# Reading a minibinder's interface with ZapA

The starting design was a 92-residue, three-helix minibinder against the bacterial cell division protein ZapA.

Target sequence: MSEGPRQTVEISLMGQTYVVSCAPGEEEELAQAARYLDQAMNGIQSRGRTISIDKVAMMAGLNITHELIREMAARKALEERLARLSEQLEQGLEHRNRNNSA

Starting binder sequence: SPSLLSGFSAEEFEAMARFMDDARATVIAVADDDDRPQLRFLRLLARIYIAATEQALDRADEEGTPPEVVRAAERFLEALQRFEETLTELLS

Modelled complex:
């Protein structure tokens, strides 16, 4: 394990405090991630289920992870489609230029 | 209050470990520079769950956690660590 300065941040999830290590300068991003997670946890709890706070936290985090990786995959598929369309347009322009050459 | 380990069965931890490894494989296959904000968010989220799972495992003996749950939680922790490491590599 590499040595170096590490910071700790206290976060709150549904009223419970957790201590998480982070690199210097990541404290605000980590706090923002924790607030987003806490909001997702409250959304799960408010649907009328009685489940432990730890299970709510894990479900919320897995749901967020699933949503983000789905968005990455969708963006990648769109980029690949746009790249193919761009190549088709370039081939058409090259064909037209060849036909116009004297 | 109940610990993380008492809230999940061994089967649930195993399923979460598989989910994390599947998420890792997807990120490797599809992520690029346009995803850097999402990758940073996922890495910080993974670090939160690593810390929570480590803290729960540290208390497993005194809470009498069944050995099969401990082993499954350790496999989940390993999957989280692989995911975090992959995200760190992609962000480097």
């Amino acid at each position: 394990m590499s040595e170096g300065p590490r910071q700790t941040v206290e976060i709150s999830l549904m009223g419970q405090t957790y201590v998480v290590s982070c690199a210097p300068g990541e404290e605000e991003e980590l706090a923002q991630a924790a607030r987003y997670l806490d909001q997702a946890m409250n959304g799960i709890q408010s649907r009328g289920r009685t489940i432990s706070i730890d299970k709510v936290a894990m479900m919320a985090g897995l749901n967020i992870t699933h949503e983000l990786i789905r968005e990455m995959a969708a963006r990648k598929a769109l980029e690949e489609r746009l790249a193919r369309l761009s190549e088709q347009l370039e081939q058409g322009l090259e064909h037209r230029n060849r036909n116009n050459s004297a | 209050s109940p610990s993380l380990l008492s809230g999940f069965s061994a089967e649930e931890f195993e399923a979460m470990a598989r989910f994390m490894d599947d998420a890792r494989a997807t990120v490797i296959a599809v992520a690029d520079d346009d995803d850097r904000p999402q990758l940073r968010f996922l890495r910080l989220l993974a670090r939160i769950y690593i810390a929570a799972t480590e803290q729960a495992l540290d208390r497993a003996d005194e809470e009498g956690t069944p050995p099969e749950v401990v082993r499954a939680a350790e496999r989940f922790l390993e999957a989280l660590q692989r995911f975090e490491e992959t995200l760190t590599e992609l962000l480097s």

The binder's first helix lay along the target helix that carries Met58, Leu62, Ile69 and Met72. Its second helix reached between that helix and another, setting Phe41, Leu45 and Tyr49 against a largely nonpolar target surface that included Tyr36, Leu37, Gly61 and Ile64. Salt bridges lined the edges.

Binding was never measured; all structures and outcomes here came from computational prediction. Each design was made from, and compared with, the best so far, called the reference. Substituted residues always belong to the binder.

## 1. Positions 30 and 45

The first design put isoleucine in place of Val30, which touched target Met72, Ala73 and Arg75, and valine in place of Leu45, which touched target Leu37, Gly61 and Ile64. Predicted binding hardly changed, and the reference stayed. Ile30 kept the nonpolar contacts, whereas the shorter Val45 had no steady partner. A new contact between binder Ala52 and target Tyr18 may have compensated.

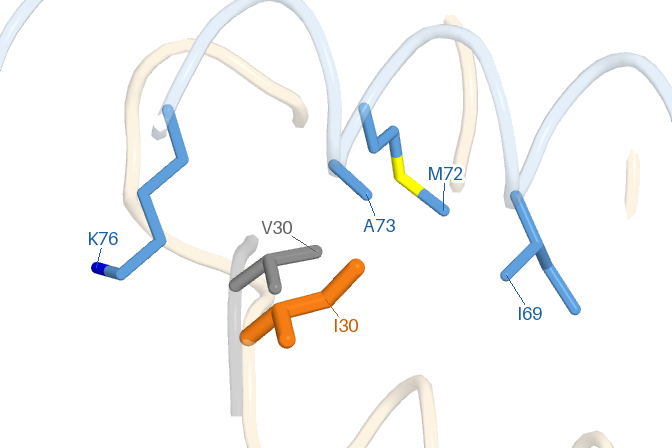
Isoleucine (orange) in place of Val30 (gray), with target Ile69, Met72, Ala73 and Lys76 in blue. In every panel, a dashed line is a polar contact in that particular model; a bond that most other predictions lack is treated as absent in the text.

## 2. Position 35

Phenylalanine went in place of Asp35, a second-helix residue that lay against target Met72 and formed a salt bridge with Arg75. The design was level by the score and was set aside. The ring rested on both target residues, perhaps trading charge pairing for packing of similar worth.

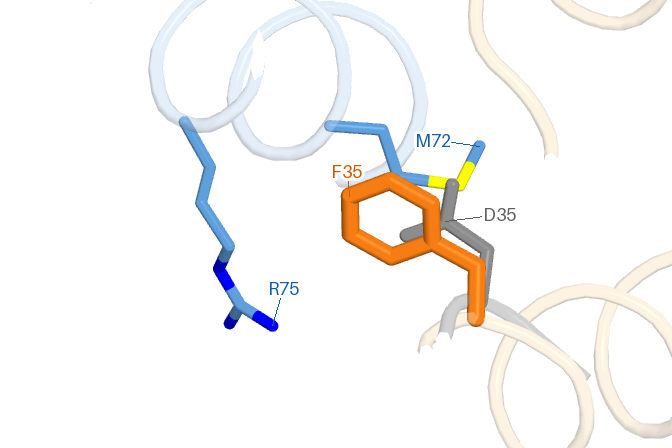
Phenylalanine in place of Asp35, beside target Met72 and Arg75.

## 3. Positions 7 and 30

This design had glutamine in place of Gly7, a loop residue grazing target Ser52 and Lys55, and methionine in place of Val30, beside target Met72 and Ala73. It matched the reference by the score and was not kept. Gln7 hydrogen-bonded to both neighbours, while Met30 shifted to target Ala73 and Lys76. Contacts lost elsewhere may have offset these gains.

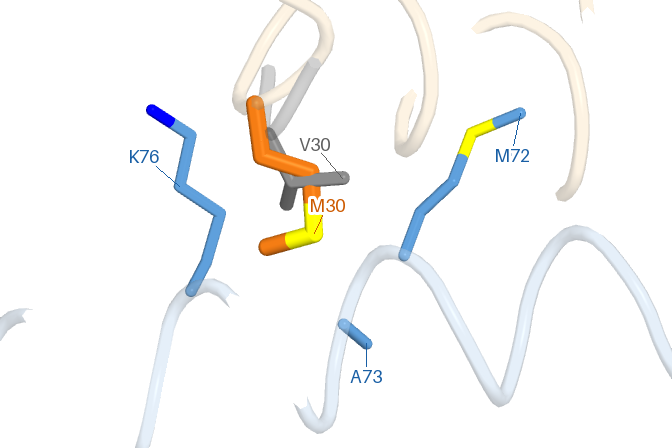
Methionine in place of Val30, near target Met72, Ala73 and Lys76.

## 4. Positions 42 and 44

The second helix received histidine in place of Leu42, which contacted target Thr65 and Leu68, and arginine in place of Leu44, which contacted target Glu29. The pair was predicted to diminish binding and was dropped. The binder could not be placed reliably, so contacts offered no explanation, although polar histidine might suit the target's leucine poorly.

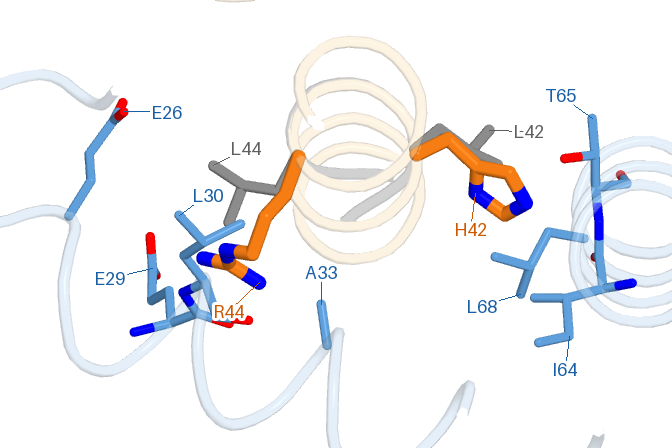
Histidine and arginine in place of Leu42 and Leu44, overlaid on the reference pose, with target Glu26, Glu29, Thr65 and Leu68.

## 5. Position 55

Tyrosine was tried in place of Gln55, which hydrogen-bonded from the second helix to the backbone of target Val19. Superior by the score, this design became the reference. Tyr55 had no lasting target contact; binder Gly7 gained a backbone hydrogen bond to target Lys55, and binder Leu45 lost target Ile64. These shifts did not clearly explain the gain.

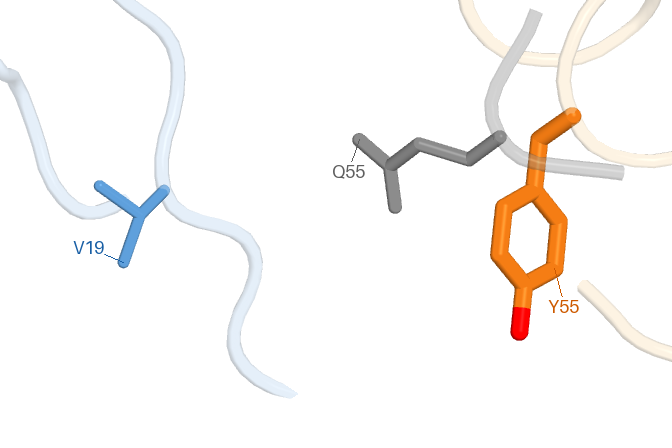
Tyrosine in place of Gln55, with target Val19.

## 6. Positions 42 and 44

Alanine went in place of both Leu42, which lay against target Thr65 and Leu68, and Leu44, which now only brushed target Leu30. The result was inferior by the score, so the reference held. Ala44 settled against target Leu30, but Ala42 scarcely reached target Leu68. Lost packing at position 42 was the likely cost, though neither substitution was tested alone.

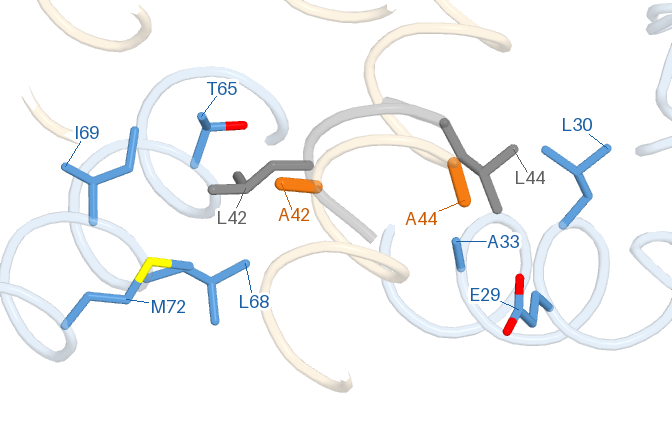
Alanines in place of Leu42 and Leu44, facing target Glu29, Leu30, Thr65 and Leu68.

## 7. Positions 19 and 30

The first helix took arginine in place of Phe19, which covered target Leu62, Thr65 and His66, and leucine in place of Val30, which met target Met72, Ala73 and Lys76. This was predicted to diminish binding sharply and was discarded. No dependable pose emerged, and the loss could not be assigned to either substitution.

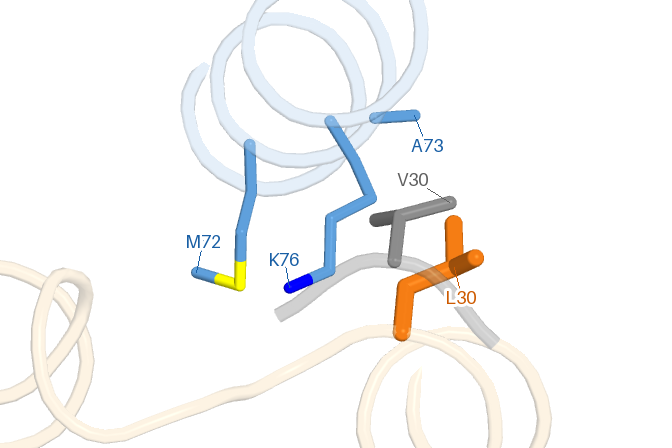
Leucine in place of Val30, near target Met72, Ala73 and Lys76.

## 8. Positions 7 and 49

Serine in place of Gly7 accompanied methionine in place of Tyr49. The glycine had a backbone hydrogen bond with target Lys55; the tyrosine touched target Met58 and hydrogen-bonded to the target backbone at Ala57 and Gly61. The combination was predicted to boost binding, and both were carried forward. Ser7 added a hydrogen bond to target Ser52, while Met49 lay across target Met58, Gly61 and Leu62. Binder Met20 and Phe76 also reached that leucine, suggesting that flexible methionine let the helices fit more closely.

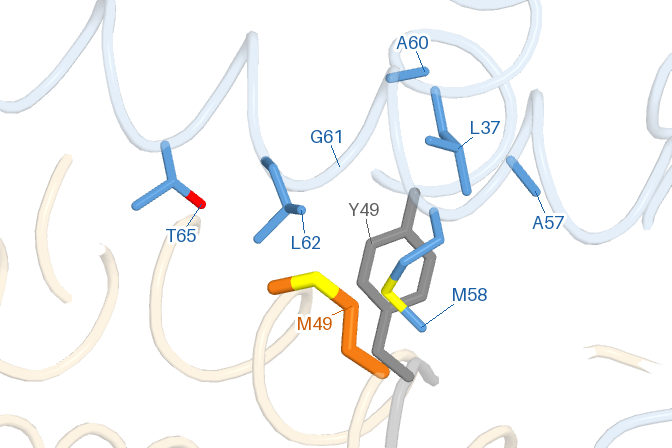
Methionine in place of Tyr49, among target Ala57, Met58, Gly61 and Leu62.

## 9. Positions 44 and 52

Next came glycine in place of Leu44, which touched target Glu29, and isoleucine in place of Ala52, a second-helix residue without a steady partner. The design was far superior by the score and became the reference. Gly44 only skimmed the target, but Ile52 reached target Tyr18, Asp54 and Met58. Filling this space between a strand and a helix plausibly helped, although the glycine's share was not isolated.

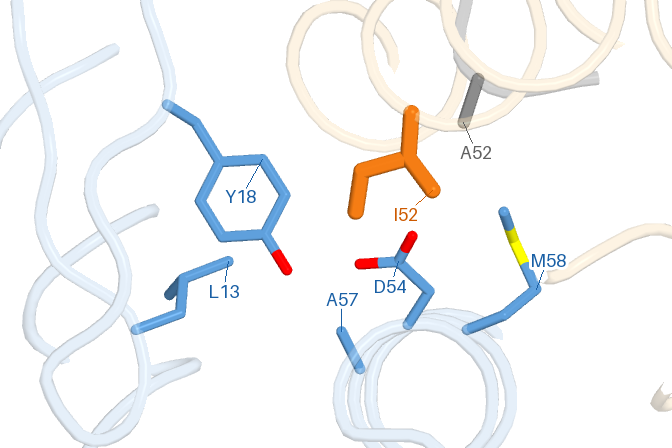
Isoleucine in place of Ala52, among target Leu13, Tyr18, Asp54, Ala57 and Met58.

## 10. Positions 3 and 41

Asparagine went in place of Ser3, which grazed target Ser52, and aspartate in place of Phe41, which nestled among target Gln32, Ala33, Tyr36, Ile64 and Leu68. Inferior by the score, the design was dropped. Asn3 made no steady contact and Asp41 only glancing ones. A short, charged side chain probably could not fill this mostly nonpolar pocket.

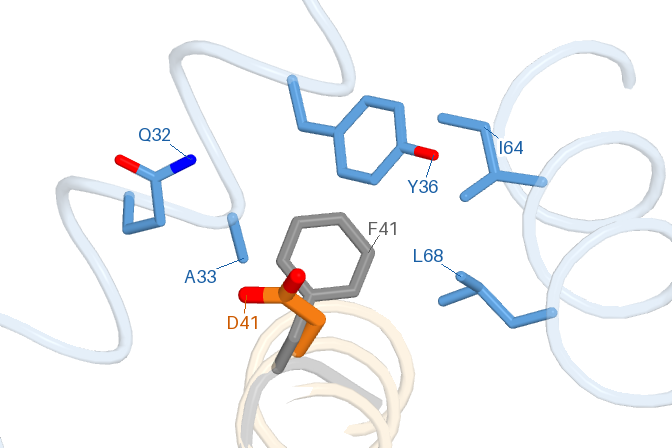
Aspartate in place of Phe41, with target Gln32, Ala33, Tyr36, Ile64 and Leu68.

## 11. Positions 19 and 40

This design placed serine in place of Phe19, which rested on target Leu62, Thr65 and His66, and lysine in place of Arg40, beside target Glu29. Predicted binding was about the same, and neither was retained. Lys40 kept its neighbour, and Ser19 hydrogen-bonded to target His66, possibly making up for the missing ring.

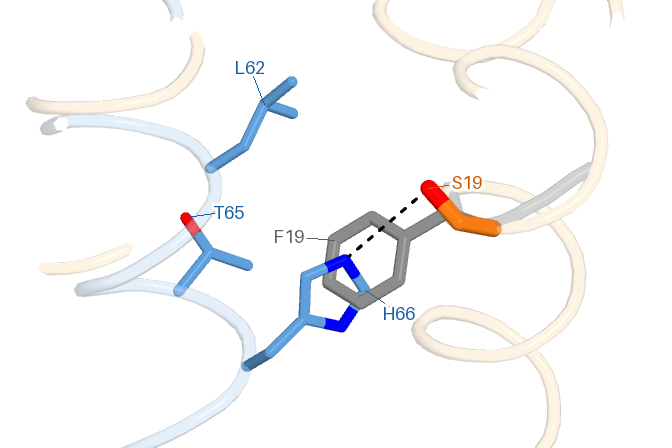
Serine in place of Phe19, near target Leu62, Thr65 and His66.

## 12. Positions 45 and 52

Aspartate in place of Leu45 was paired with lysine in place of Ile52. The leucine touched target Leu37, Gly61 and Ile64, and the isoleucine target Tyr18, Asp54 and Met58. By the score the design was far inferior, and it was discarded. Asp45 hydrogen-bonded to target Thr65 and Lys52 formed a salt bridge with target Asp54, but these bonds probably could not repay the cost of stripping water from two charges.

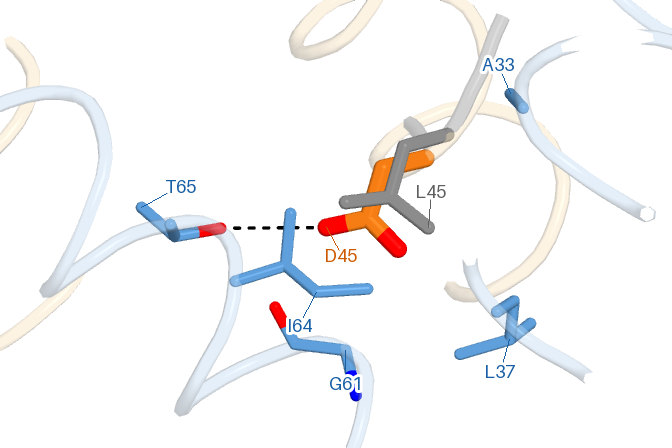
Aspartate in place of Leu45, among target Leu37, Gly61, Ile64 and Thr65.

## 13. Position 27

Glutamine was put in place of Val27, which met target Ile69 from the first helix. The design roughly tied by the score, leaving the reference unchanged. Gln27 touched the same residue, suggesting that this contact did not require valine's shape.

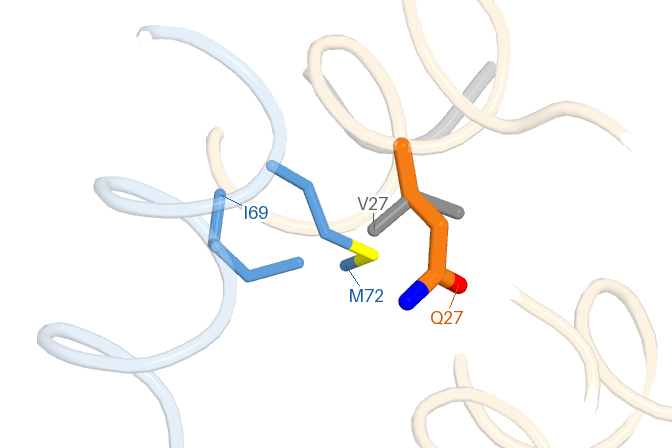
Glutamine in place of Val27, beside target Ile69 and Met72.

## 14. Positions 41 and 49

Glutamate went in place of Phe41, in the pocket around target Tyr36 and Ile64, and phenylalanine in place of Met49, which spanned target Met58, Gly61 and Leu62. Together they were predicted to diminish binding and were not kept. Glu41 retained only target Tyr36 and Leu68, while Phe49 gained target Leu37 and Ala57 but lost Leu62. An acid in the pocket was again a likely cost, though the ring at 49 may have contributed.

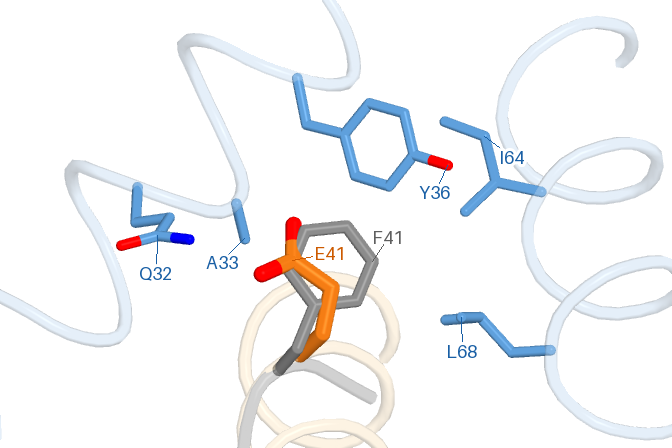
Glutamate in place of Phe41, with target Gln32, Ala33, Tyr36, Ile64 and Leu68.

## 15. Positions 19 and 34

Arginine in place of Phe19, over target Leu62, Thr65 and His66, now came with glycine in place of Asp34, near the like charge of target Glu79. Predicted binding barely moved, and the reference stayed. Arg19 hydrogen-bonded to target His66 but approached target Arg70, also positive; Gly34 had no steady contact. The large loss in design 7 may therefore have depended on its leucine at position 30 or its earlier background, unless removing Asp34 compensated here.

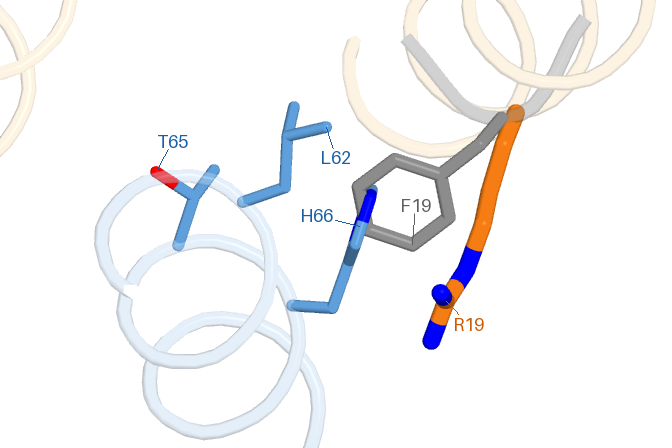
Arginine in place of Phe19, near target Leu62, Thr65 and His66.

## 16. Positions 40 and 76

Histidine went in place of Arg40, against target Glu29, and methionine in place of Phe76, which reached target Met58 and Leu62 from the third helix. Comparable by the score, the design was set aside. His40 gained a hydrogen bond to target Glu29, perhaps balancing the loss of target Leu62 by binder Met76 and Met49.

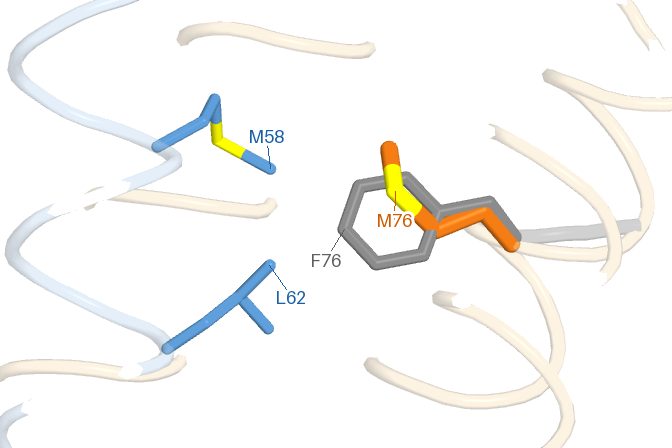
Methionine in place of Phe76, beside target Met58 and Leu62.

## 17. Position 27

Phenylalanine was tried in place of Val27, next to target Ile69. It was predicted neither to boost nor to diminish binding appreciably and was not adopted. The ring found no additional partner, and binder Met49 lost target Leu62, so extra bulk apparently offered little.

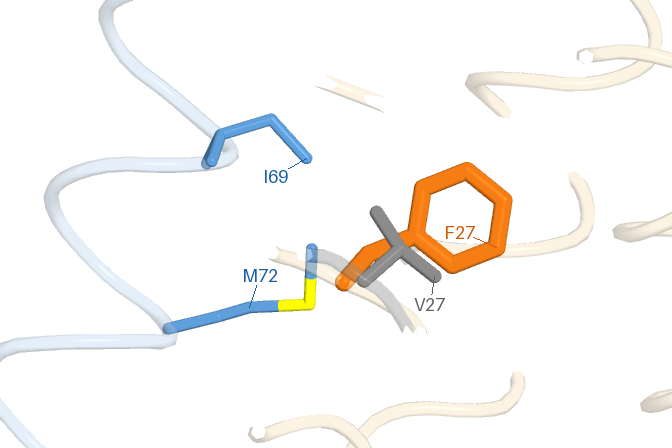
Phenylalanine in place of Val27, beside target Ile69 and Met72.

## What ZapA wants from a binder

Design 9 was the best overall, far superior to the start by the score, with a confidently predicted interface. It carried the substituted residues Ser7, Gly44, Met49, Ile52 and Tyr55.

Final binder sequence: SPSLLSSFSAEEFEAMARFMDDARATVIAVADDDDRPQLRFLRGLARIMIAITEYALDRADEEGTPPEVVRAAERFLEALQRFEETLTELLS

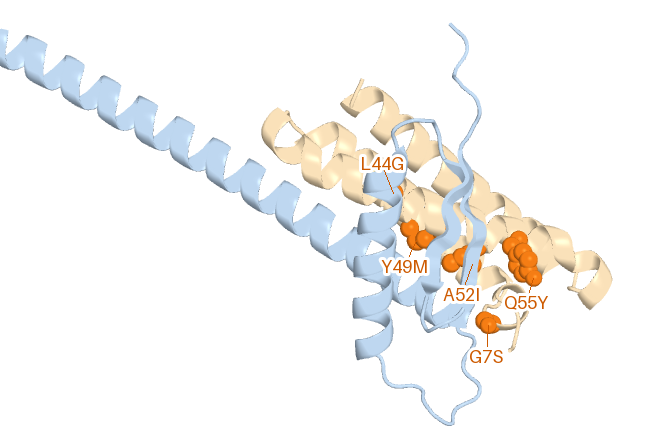
The final complex, with the target pale blue, the binder pale orange and side chains that differ from the start as orange spheres.

The predictions favored a nonpolar face on the binder's second helix: an aromatic ring at 41 beside target Tyr36, leucine at 42 against target Leu68, an aliphatic residue at 45, methionine at 49 across target Met58 and Leu62, and isoleucine at 52 toward target Tyr18. These preferences were inferred from paired substitutions, as was the value of serine at 7 and glycine at 44. Only tyrosine at 55 showed a benefit alone, for unclear reasons.

Binder positions 27, 35 and 40 accepted other side chains without gain, while tolerance at 19 and 30 depended on the combination. The predictions argued against shrinking Leu42 or making it polar, and against charges at 41, 45 and 52, even where those charges found a hydrogen bond or salt bridge.